The starting design is a nanobody (VHH) directed at bacterial holo-[acyl-carrier-protein] synthase. All structures and binding effects described here are inferred by computation, and none has been observed experimentally.

Target sequence: MILGIGTDMTEIDRIRDSIARFGDRFLHRIFTPGEIAYCLRKRASEESFAARFAAKEAAAKALGTGISRGISWQEIEVRRQPGERPTIHFTGRAAERAVAMGIAAAHLSLTHTRGMALATVIVEGPGC

Starting nanobody sequence: QLQLVESGGGLVQPGGSLRLSCEASGSVSGIYNTAWYRQAPGKQRELVAWISSGGRIKYADSVKGRFTISRDNAKNTVYLQMNSLRPEDTAIYYCAAAKNSDRGFRLHWGKGTPVTVSS

Modelled complex:
Amino acid sequence: MILGIGTDMTEIDRIRDSIARFGDRFLHRIFTPGEIAYCLRKRASEESFAARFAAKEAAAKALGTGISRGISWQEIEVRRQPGERPTIHFTGRAAERAVAMGIAAAHLSLTHTRGMALATVIVEGPGC
Amino acid sequence: QLQLVESGGGLVQPGGSLRLSCEASGSVSGIYNTAWYRQAPGKQRELVAWISSGGRIKYADSVKGRFTISRDNAKNTVYLQMNSLRPEDTAIYYCAAAKNSDRGFRLHWGKGTPVTVSS
Repeated sequence: MILGIGTDMTEIDRIRDSIARFGDRFLHRIFTPGEIAYCLRKRASEESFAARFAAKEAAAKALGTGISRGISWQEIEVRRQPGERPTIHFTGRAAERAVAMGIAAAHLSLTHTRGMALATVIVEGPGC
Repeated sequence: QLQLVESGGGLVQPGGSLRLSCEASGSVSGIYNTAWYRQAPGKQRELVAWISSGGRIKYADSVKGRFTISRDNAKNTVYLQMNSLRPEDTAIYYCAAAKNSDRGFRLHWGKGTPVTVSS
């Protein structure tokens, strides 16, 4: 059973500009250390950061809260092993919300095109 | 793989008490939250209480003051002490554990243990 869905789009230029203006302060506010390490290993790091920014927004929407009500950017983490699909992980207040909803699994899809990053998150409950 | 086994359910009179146990085995590392849910016939499954690995606790308003969740880390077991039981507490009680693994966030479920509160 689908308990929630969230979609978000982020301009890659917005992320590039935020990094240029605010540097590490922006990165550490939004992304986990693991996400930063991953994205900086990529040639087009801004695309990877934009995808994760969109993913966090999409996940928060799927939880029905947005990045508000005490849920922070750091509590939603995107991970990706080489050659595998990205995965989404919850901690803190985001995990508490996911448990309260009875979410059995969260699914993430990412894509990039024409200067945009898009993320979709679906959260599902247990089967019938 | 992570397995959860509930026990301690049964038939009890109104005002009585029961203690439920949820024993985790297998891949028990990385459990962030453990929770008790309940489902009455014809109703949606609802959260009753949860406890985090760091010891934070929350209760549903309907059970606050009557139920107590606790954890014994040495036994990988989470308990639900249910006091002052009422007929509306009749349900199947499920244990669930929230875990972040290589495959992402997952909520793992036990098979459930039935609780009937009836005169």

Residues are numbered sequentially along each chain, not by an antibody convention. The nanobody sits against a target helix running from about Arg93 to Ala100 and the strands on either side of it. Its CDR3 loop reaches both strands: Asn100, Phe105 and Leu107 form hydrogen bonds to the backbone of target Phe90, Ile88 and Ala104, respectively.

Tyr32 and Asn33 of CDR1 and Trp50 of CDR2 lie along the helix, and Arg56 of CDR2 forms a salt bridge with target Glu96. From the framework, Tyr37 hydrogen-bonds to the backbone of target Val99, Leu47 meets target Ala100, and Trp109 rests on target Pro126.

## Design 1: Asp102Arg

Asp102 in CDR3, which only grazes target Thr87, becomes arginine. Predicted binding is about the same, and the starting design remains the current lead. The arginine forms a salt bridge with target Glu84, and binder Phe105 gains contact with target Ala95, but binder Tyr32 loses its hold on target Gly92 and Ala95. These gains and losses may cancel.

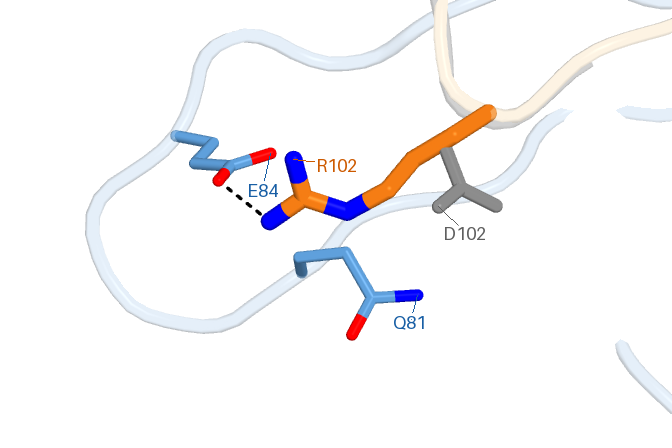
Asp102Arg, with the old side chain in gray, the new one in orange, and target Gln81 and Glu84 in blue. In every panel, a dashed line is a polar contact in that particular model; the description keeps to bonds found in a majority of the models.

## Design 2: Tyr32Asp

Tyr32 in CDR1 lies against target Thr91, Gly92 and Ala95 and hydrogen-bonds to the Gly92 backbone. With aspartate in its place, the design scores level with the current lead, and the change is not kept. The aspartate only skims those residues and target Phe90, which suggests that the tyrosine's contacts bring little net benefit here.

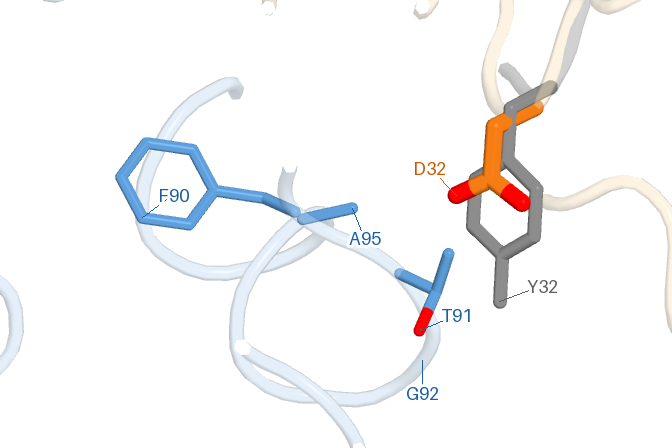
Tyr32Asp beside target Phe90, Thr91, Gly92 and Ala95.

## Design 3: Asn33Ile

Isoleucine replaces Asn33, a CDR1 residue that touches Val99 on the target helix. This design is predicted to bind better and becomes the current lead. Ile33 spans target Ala95, Glu96 and Val99, although binder Tyr32 loses its contact and hydrogen bond with target Gly92. A branched hydrocarbon probably suits this largely nonpolar face of the helix better than a polar amide does.

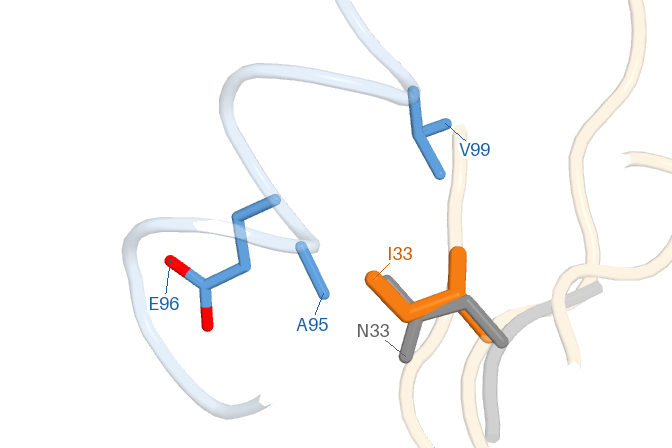
Asn33Ile with target Ala95, Glu96 and Val99.

## Design 4: Phe105Leu

Phe105 in CDR3 pairs its backbone with that of target Ile88 and sets its ring among target Phe90, Ala98 and Ile103. Changing it to leucine is expected to hurt greatly, so phenylalanine stays. The model cannot place this variant reliably, leaving its contacts unknown. Leucine may be too small to fill the hydrophobic pocket between the helix and the strands.

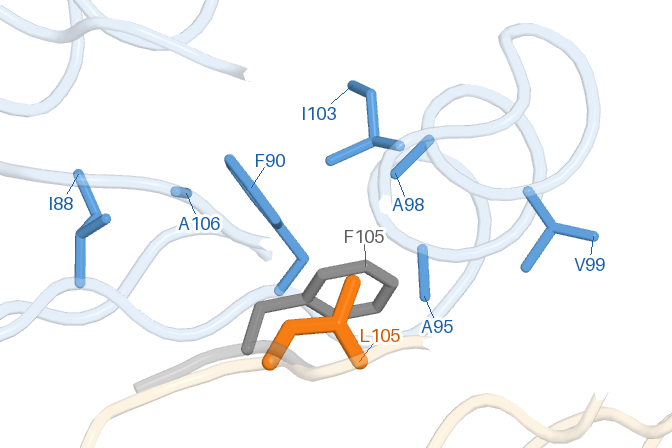
Phe105Leu among target residues including Ile88, Phe90, Ala98 and Ile103.

## Design 5: Leu107Asp

Aspartate replaces Leu107 of CDR3, which lies against target Gly102, Ile103 and Ala104 and shares a backbone hydrogen bond with Ala104. The modelled interaction gets much weaker, and the change is dropped. The aspartate keeps the bond and the contact with Ala104 but loses the other two residues, and binder Tyr37 also parts from target Gly102. The likely cost is lost nonpolar packing, together with a charge placed where nothing balances it.

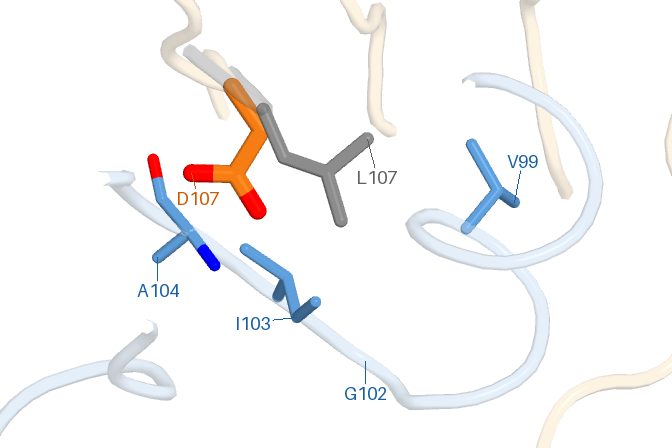
Leu107Asp with target Val99, Gly102, Ile103 and Ala104.

## Design 6: Phe105Val

Binder Phe105, whose ring contacts target Phe90, Ala98 and Ile103, now becomes valine. The design scores far below the current lead and is set aside. No dependable bound arrangement emerges. Taken with the leucine result, this suggests that hydrophobic character alone is insufficient and that the pocket needs a large or aromatic side chain.

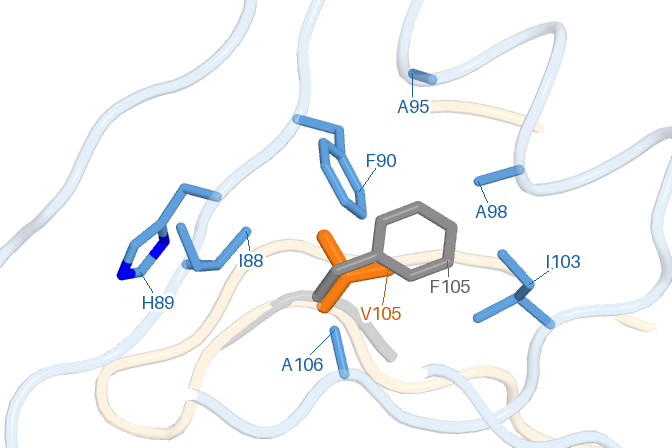
Phe105Val with nearby target residues, including Ile88, Phe90, Ala98 and Ile103.

## Design 7: Ile33Trp

Tryptophan takes the place of binder Ile33, which rests on target Ala95, Glu96 and Val99. The nanobody is predicted to bind far more weakly, so isoleucine is retained. Its position on the target is too uncertain for contacts to be assigned. One plausible reading is that the space against the helix admits a medium-sized side chain but not a bulky indole ring.

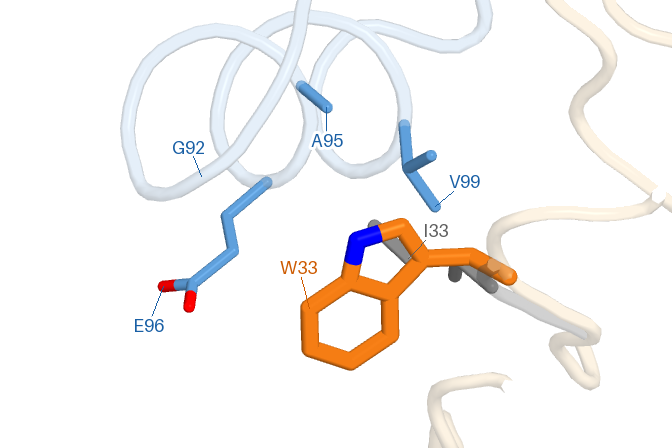
Ile33Trp beside target Gly92, Ala95, Glu96 and Val99.

## Design 8: Phe105Trp

Binder Phe105, seated among target Phe90, Ala98 and Ile103, is changed to tryptophan. The modelled interaction gets stronger, and this design, carrying both Ile33 and Trp105, becomes the current lead.

Trp105 preserves those contacts and the backbone pairing with target Ile88. It also reaches target Ala95 and Val99 and hydrogen-bonds to the backbone of target Ile103, while binder Tyr32 regains its bond to target Gly92. The larger ring probably fills the pocket more completely, and its NH group offers a hydrogen-bond donor that phenylalanine lacks. This reading also fits the poor results for the smaller leucine and valine.

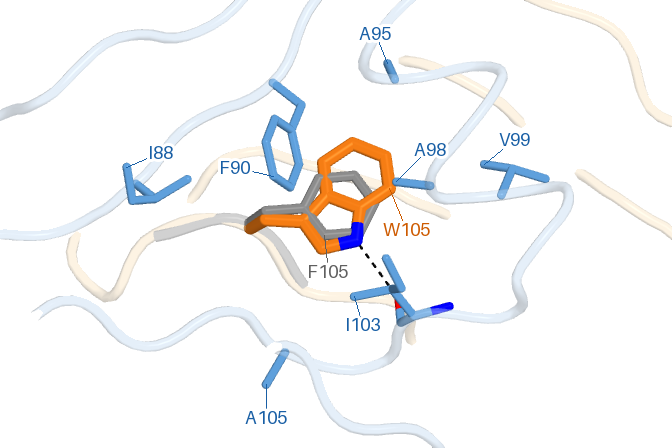
Phe105Trp among target Ile88, Phe90, Ala95, Ala98, Val99, Ile103 and Ala105.

## Design 9: Asp102Thr

Threonine replaces binder Asp102, which is in marginal contact with Thr87 on a target strand. The change is expected neither to help nor to hurt and is not carried forward. Threonine sits just as loosely by Thr87, so the negative charge appears to matter little at this edge of the interface.

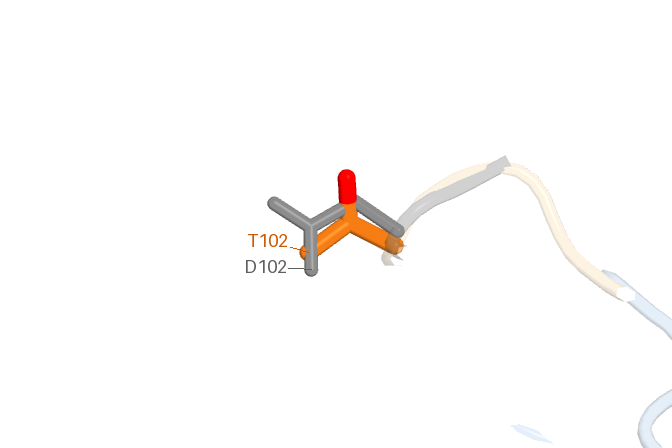
Asp102Thr, with no target residue near enough to be drawn.

## Design 10: Tyr32His

In the current lead, binder Tyr32 contacts target Thr91, Gly92 and Ala95 and bonds to the Gly92 backbone. With histidine here, the nanobody is predicted to bind worse, and the change is discarded. His32 retains only the contact with Thr91. That loss is not a full explanation, since aspartate gave up close contact in the starting design without a penalty.

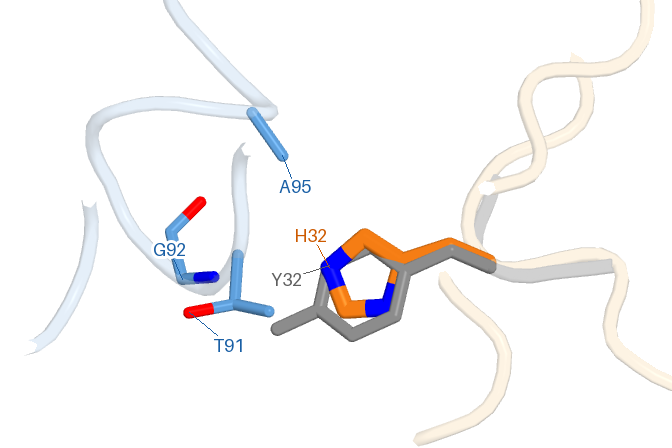
Tyr32His with target Thr91, Gly92 and Ala95.

## Design 11: Asp102Tyr

Binder Asp102, just within reach of target Thr87, is exchanged for tyrosine. The modelled interaction is essentially unchanged, and the current lead stands. Despite its size, the ring only brushes target Glu84, Thr87 and His89, apparently finding no surface to settle against.

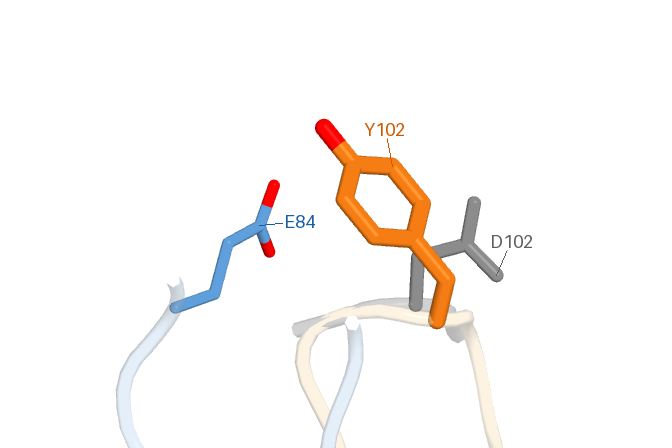
Asp102Tyr near target Glu84.

## Design 12: Arg106Trp

Arg106 in CDR3 leans on Ala105 in a target strand and is changed to tryptophan. This design scores below the current lead, so arginine stays. The tryptophan loses the contact with target Ala105 and makes only a glancing one with target Ala104. The rigid double ring may fit this spot less easily than the flexible arginine chain.

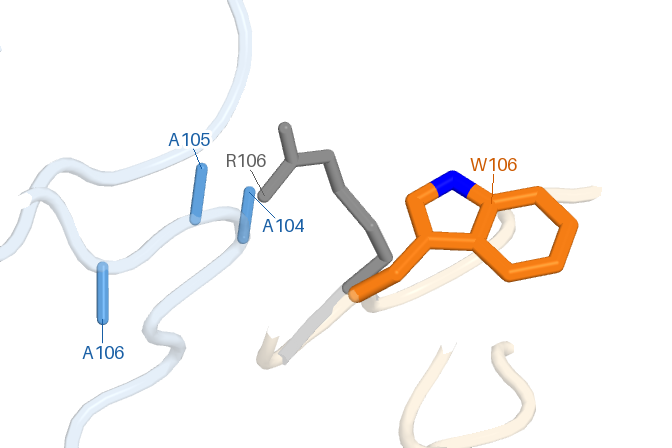
Arg106Trp alongside target Ala104, Ala105 and Ala106.

## Design 13: Leu107Asp with Trp105

Aspartate again replaces binder Leu107, which covers target Gly102, Ile103 and Ala104, this time in a nanobody carrying Trp105. The design is predicted to bind much worse, and leucine is kept. As before, the aspartate holds only its contact and backbone bond with Ala104. A new backbone hydrogen bond between binder Trp105 and target Ala106 does not compensate, which supports the idea that the leucine's nonpolar side chain is important in itself.

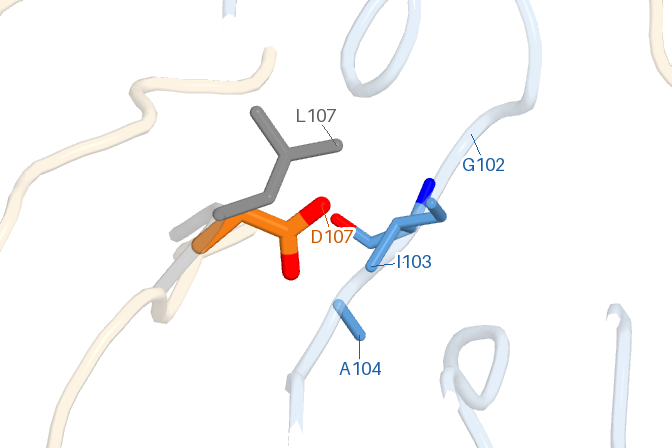
Leu107Asp beside target Gly102, Ile103 and Ala104.

## Design 14: Ala35Val

Ala35 in CDR1, which lightly touches target Val99, becomes valine. The design scores about the same as the current lead and is not adopted. Valine does make firmer contact with Val99. It may add little because binder Ile33, Trp50 and Trp105 already surround that residue.

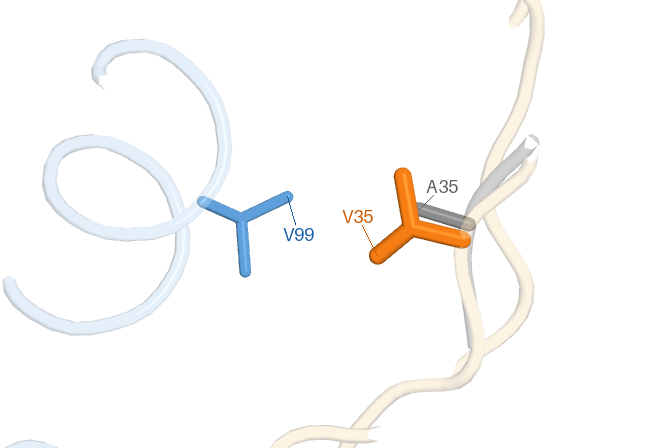
Ala35Val with target Val99.

## Design 15: Tyr32Leu

Leucine replaces binder Tyr32, which rests against target Thr91, Gly92 and Ala95 and hydrogen-bonds to the Gly92 backbone. The nanobody is predicted to bind more tightly, making this design the current lead. Leu32 has no such hydrogen bond and makes only faint contact with target Phe90, Thr91 and Ala95. The contacts therefore do not explain the gain.

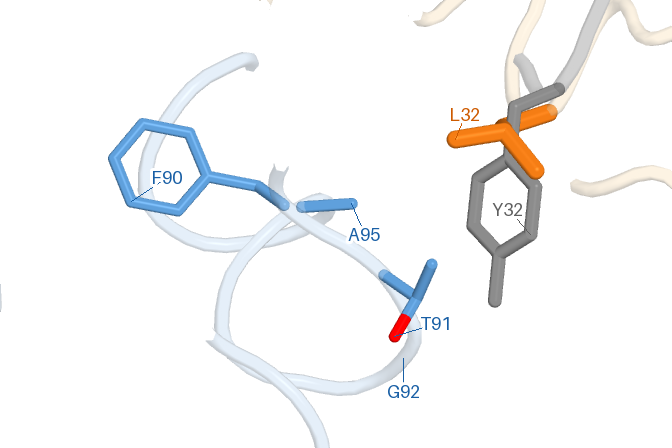
Tyr32Leu near target Phe90, Thr91, Gly92 and Ala95.

## Design 16: Arg106Tyr

Binder Arg106, which in the current lead only grazes target Ala104 and Ala105, is changed to tyrosine. Predicted binding hardly moves, and arginine is retained. The tyrosine makes slight contact with target Ala104, much as tryptophan did, so contacts alone do not show why the two rings fare differently. Tyrosine's smaller size may make it easier to accommodate.

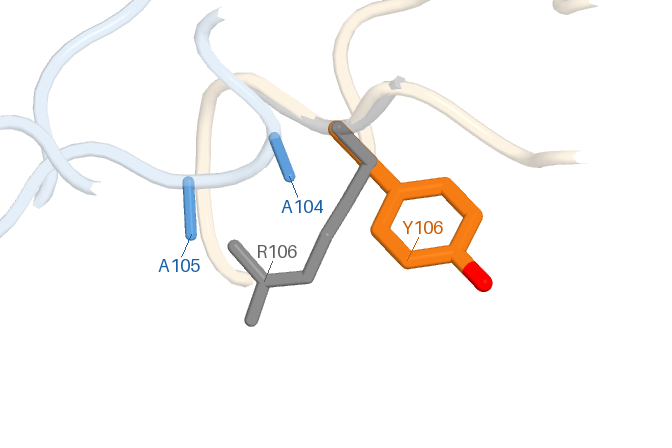
Arg106Tyr alongside target Ala104 and Ala105.

## The final design

The best of the series is design 15, which differs from the start by Tyr32Leu, Asn33Ile and Phe105Trp. It is predicted to bind far better than the starting design, and its interface is modelled with confidence.

Final nanobody sequence: QLQLVESGGGLVQPGGSLRLSCEASGSVSGILITAWYRQAPGKQRELVAWISSGGRIKYADSVKGRFTISRDNAKNTVYLQMNSLRPEDTAIYYCAAAKNSDRGWRLHWGKGTPVTVSS

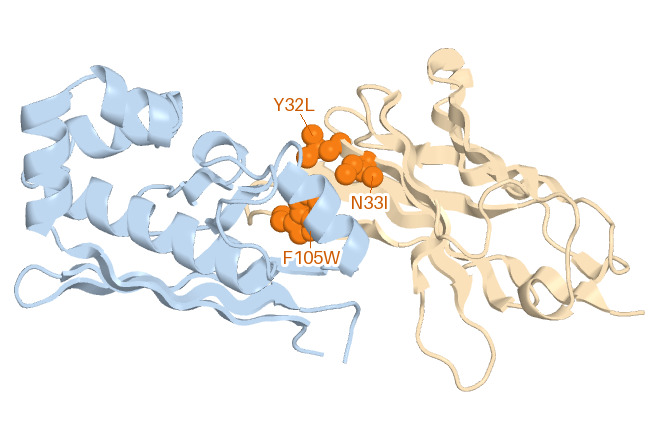
The whole final complex, with the target in pale blue, the binder in pale orange, and the side chains that differ from the start as orange spheres.

## What the predictions favor

The predictions favor a binder that covers the nonpolar surface of the target helix and hydrogen-bonds to the strands beside it. Binder position 105 calls for a large aromatic side chain, with tryptophan the best of those tried, in the pocket lined by target Phe90, Ala95, Ala98, Val99 and Ile103. Binder position 33 favors a medium-sized hydrophobic residue such as isoleucine against the helix, and position 107 favors leucine over aspartate against target Gly102 to Ala104. Leucine is preferred at binder position 32, for reasons the contacts leave open.

Binder Tyr37, Leu47, Trp50, Arg56, Asn100 and Trp109 contact the target in both the starting and final designs, although no variant tests their contributions. The changes tried at binder positions 35 and 102 make little predicted difference, even when they add a contact or a salt bridge. The choices to avoid in the binder are, above all, smaller aliphatic residues at 105, aspartate at 107 and tryptophan at 33, and to a lesser degree histidine at 32 and tryptophan at 106.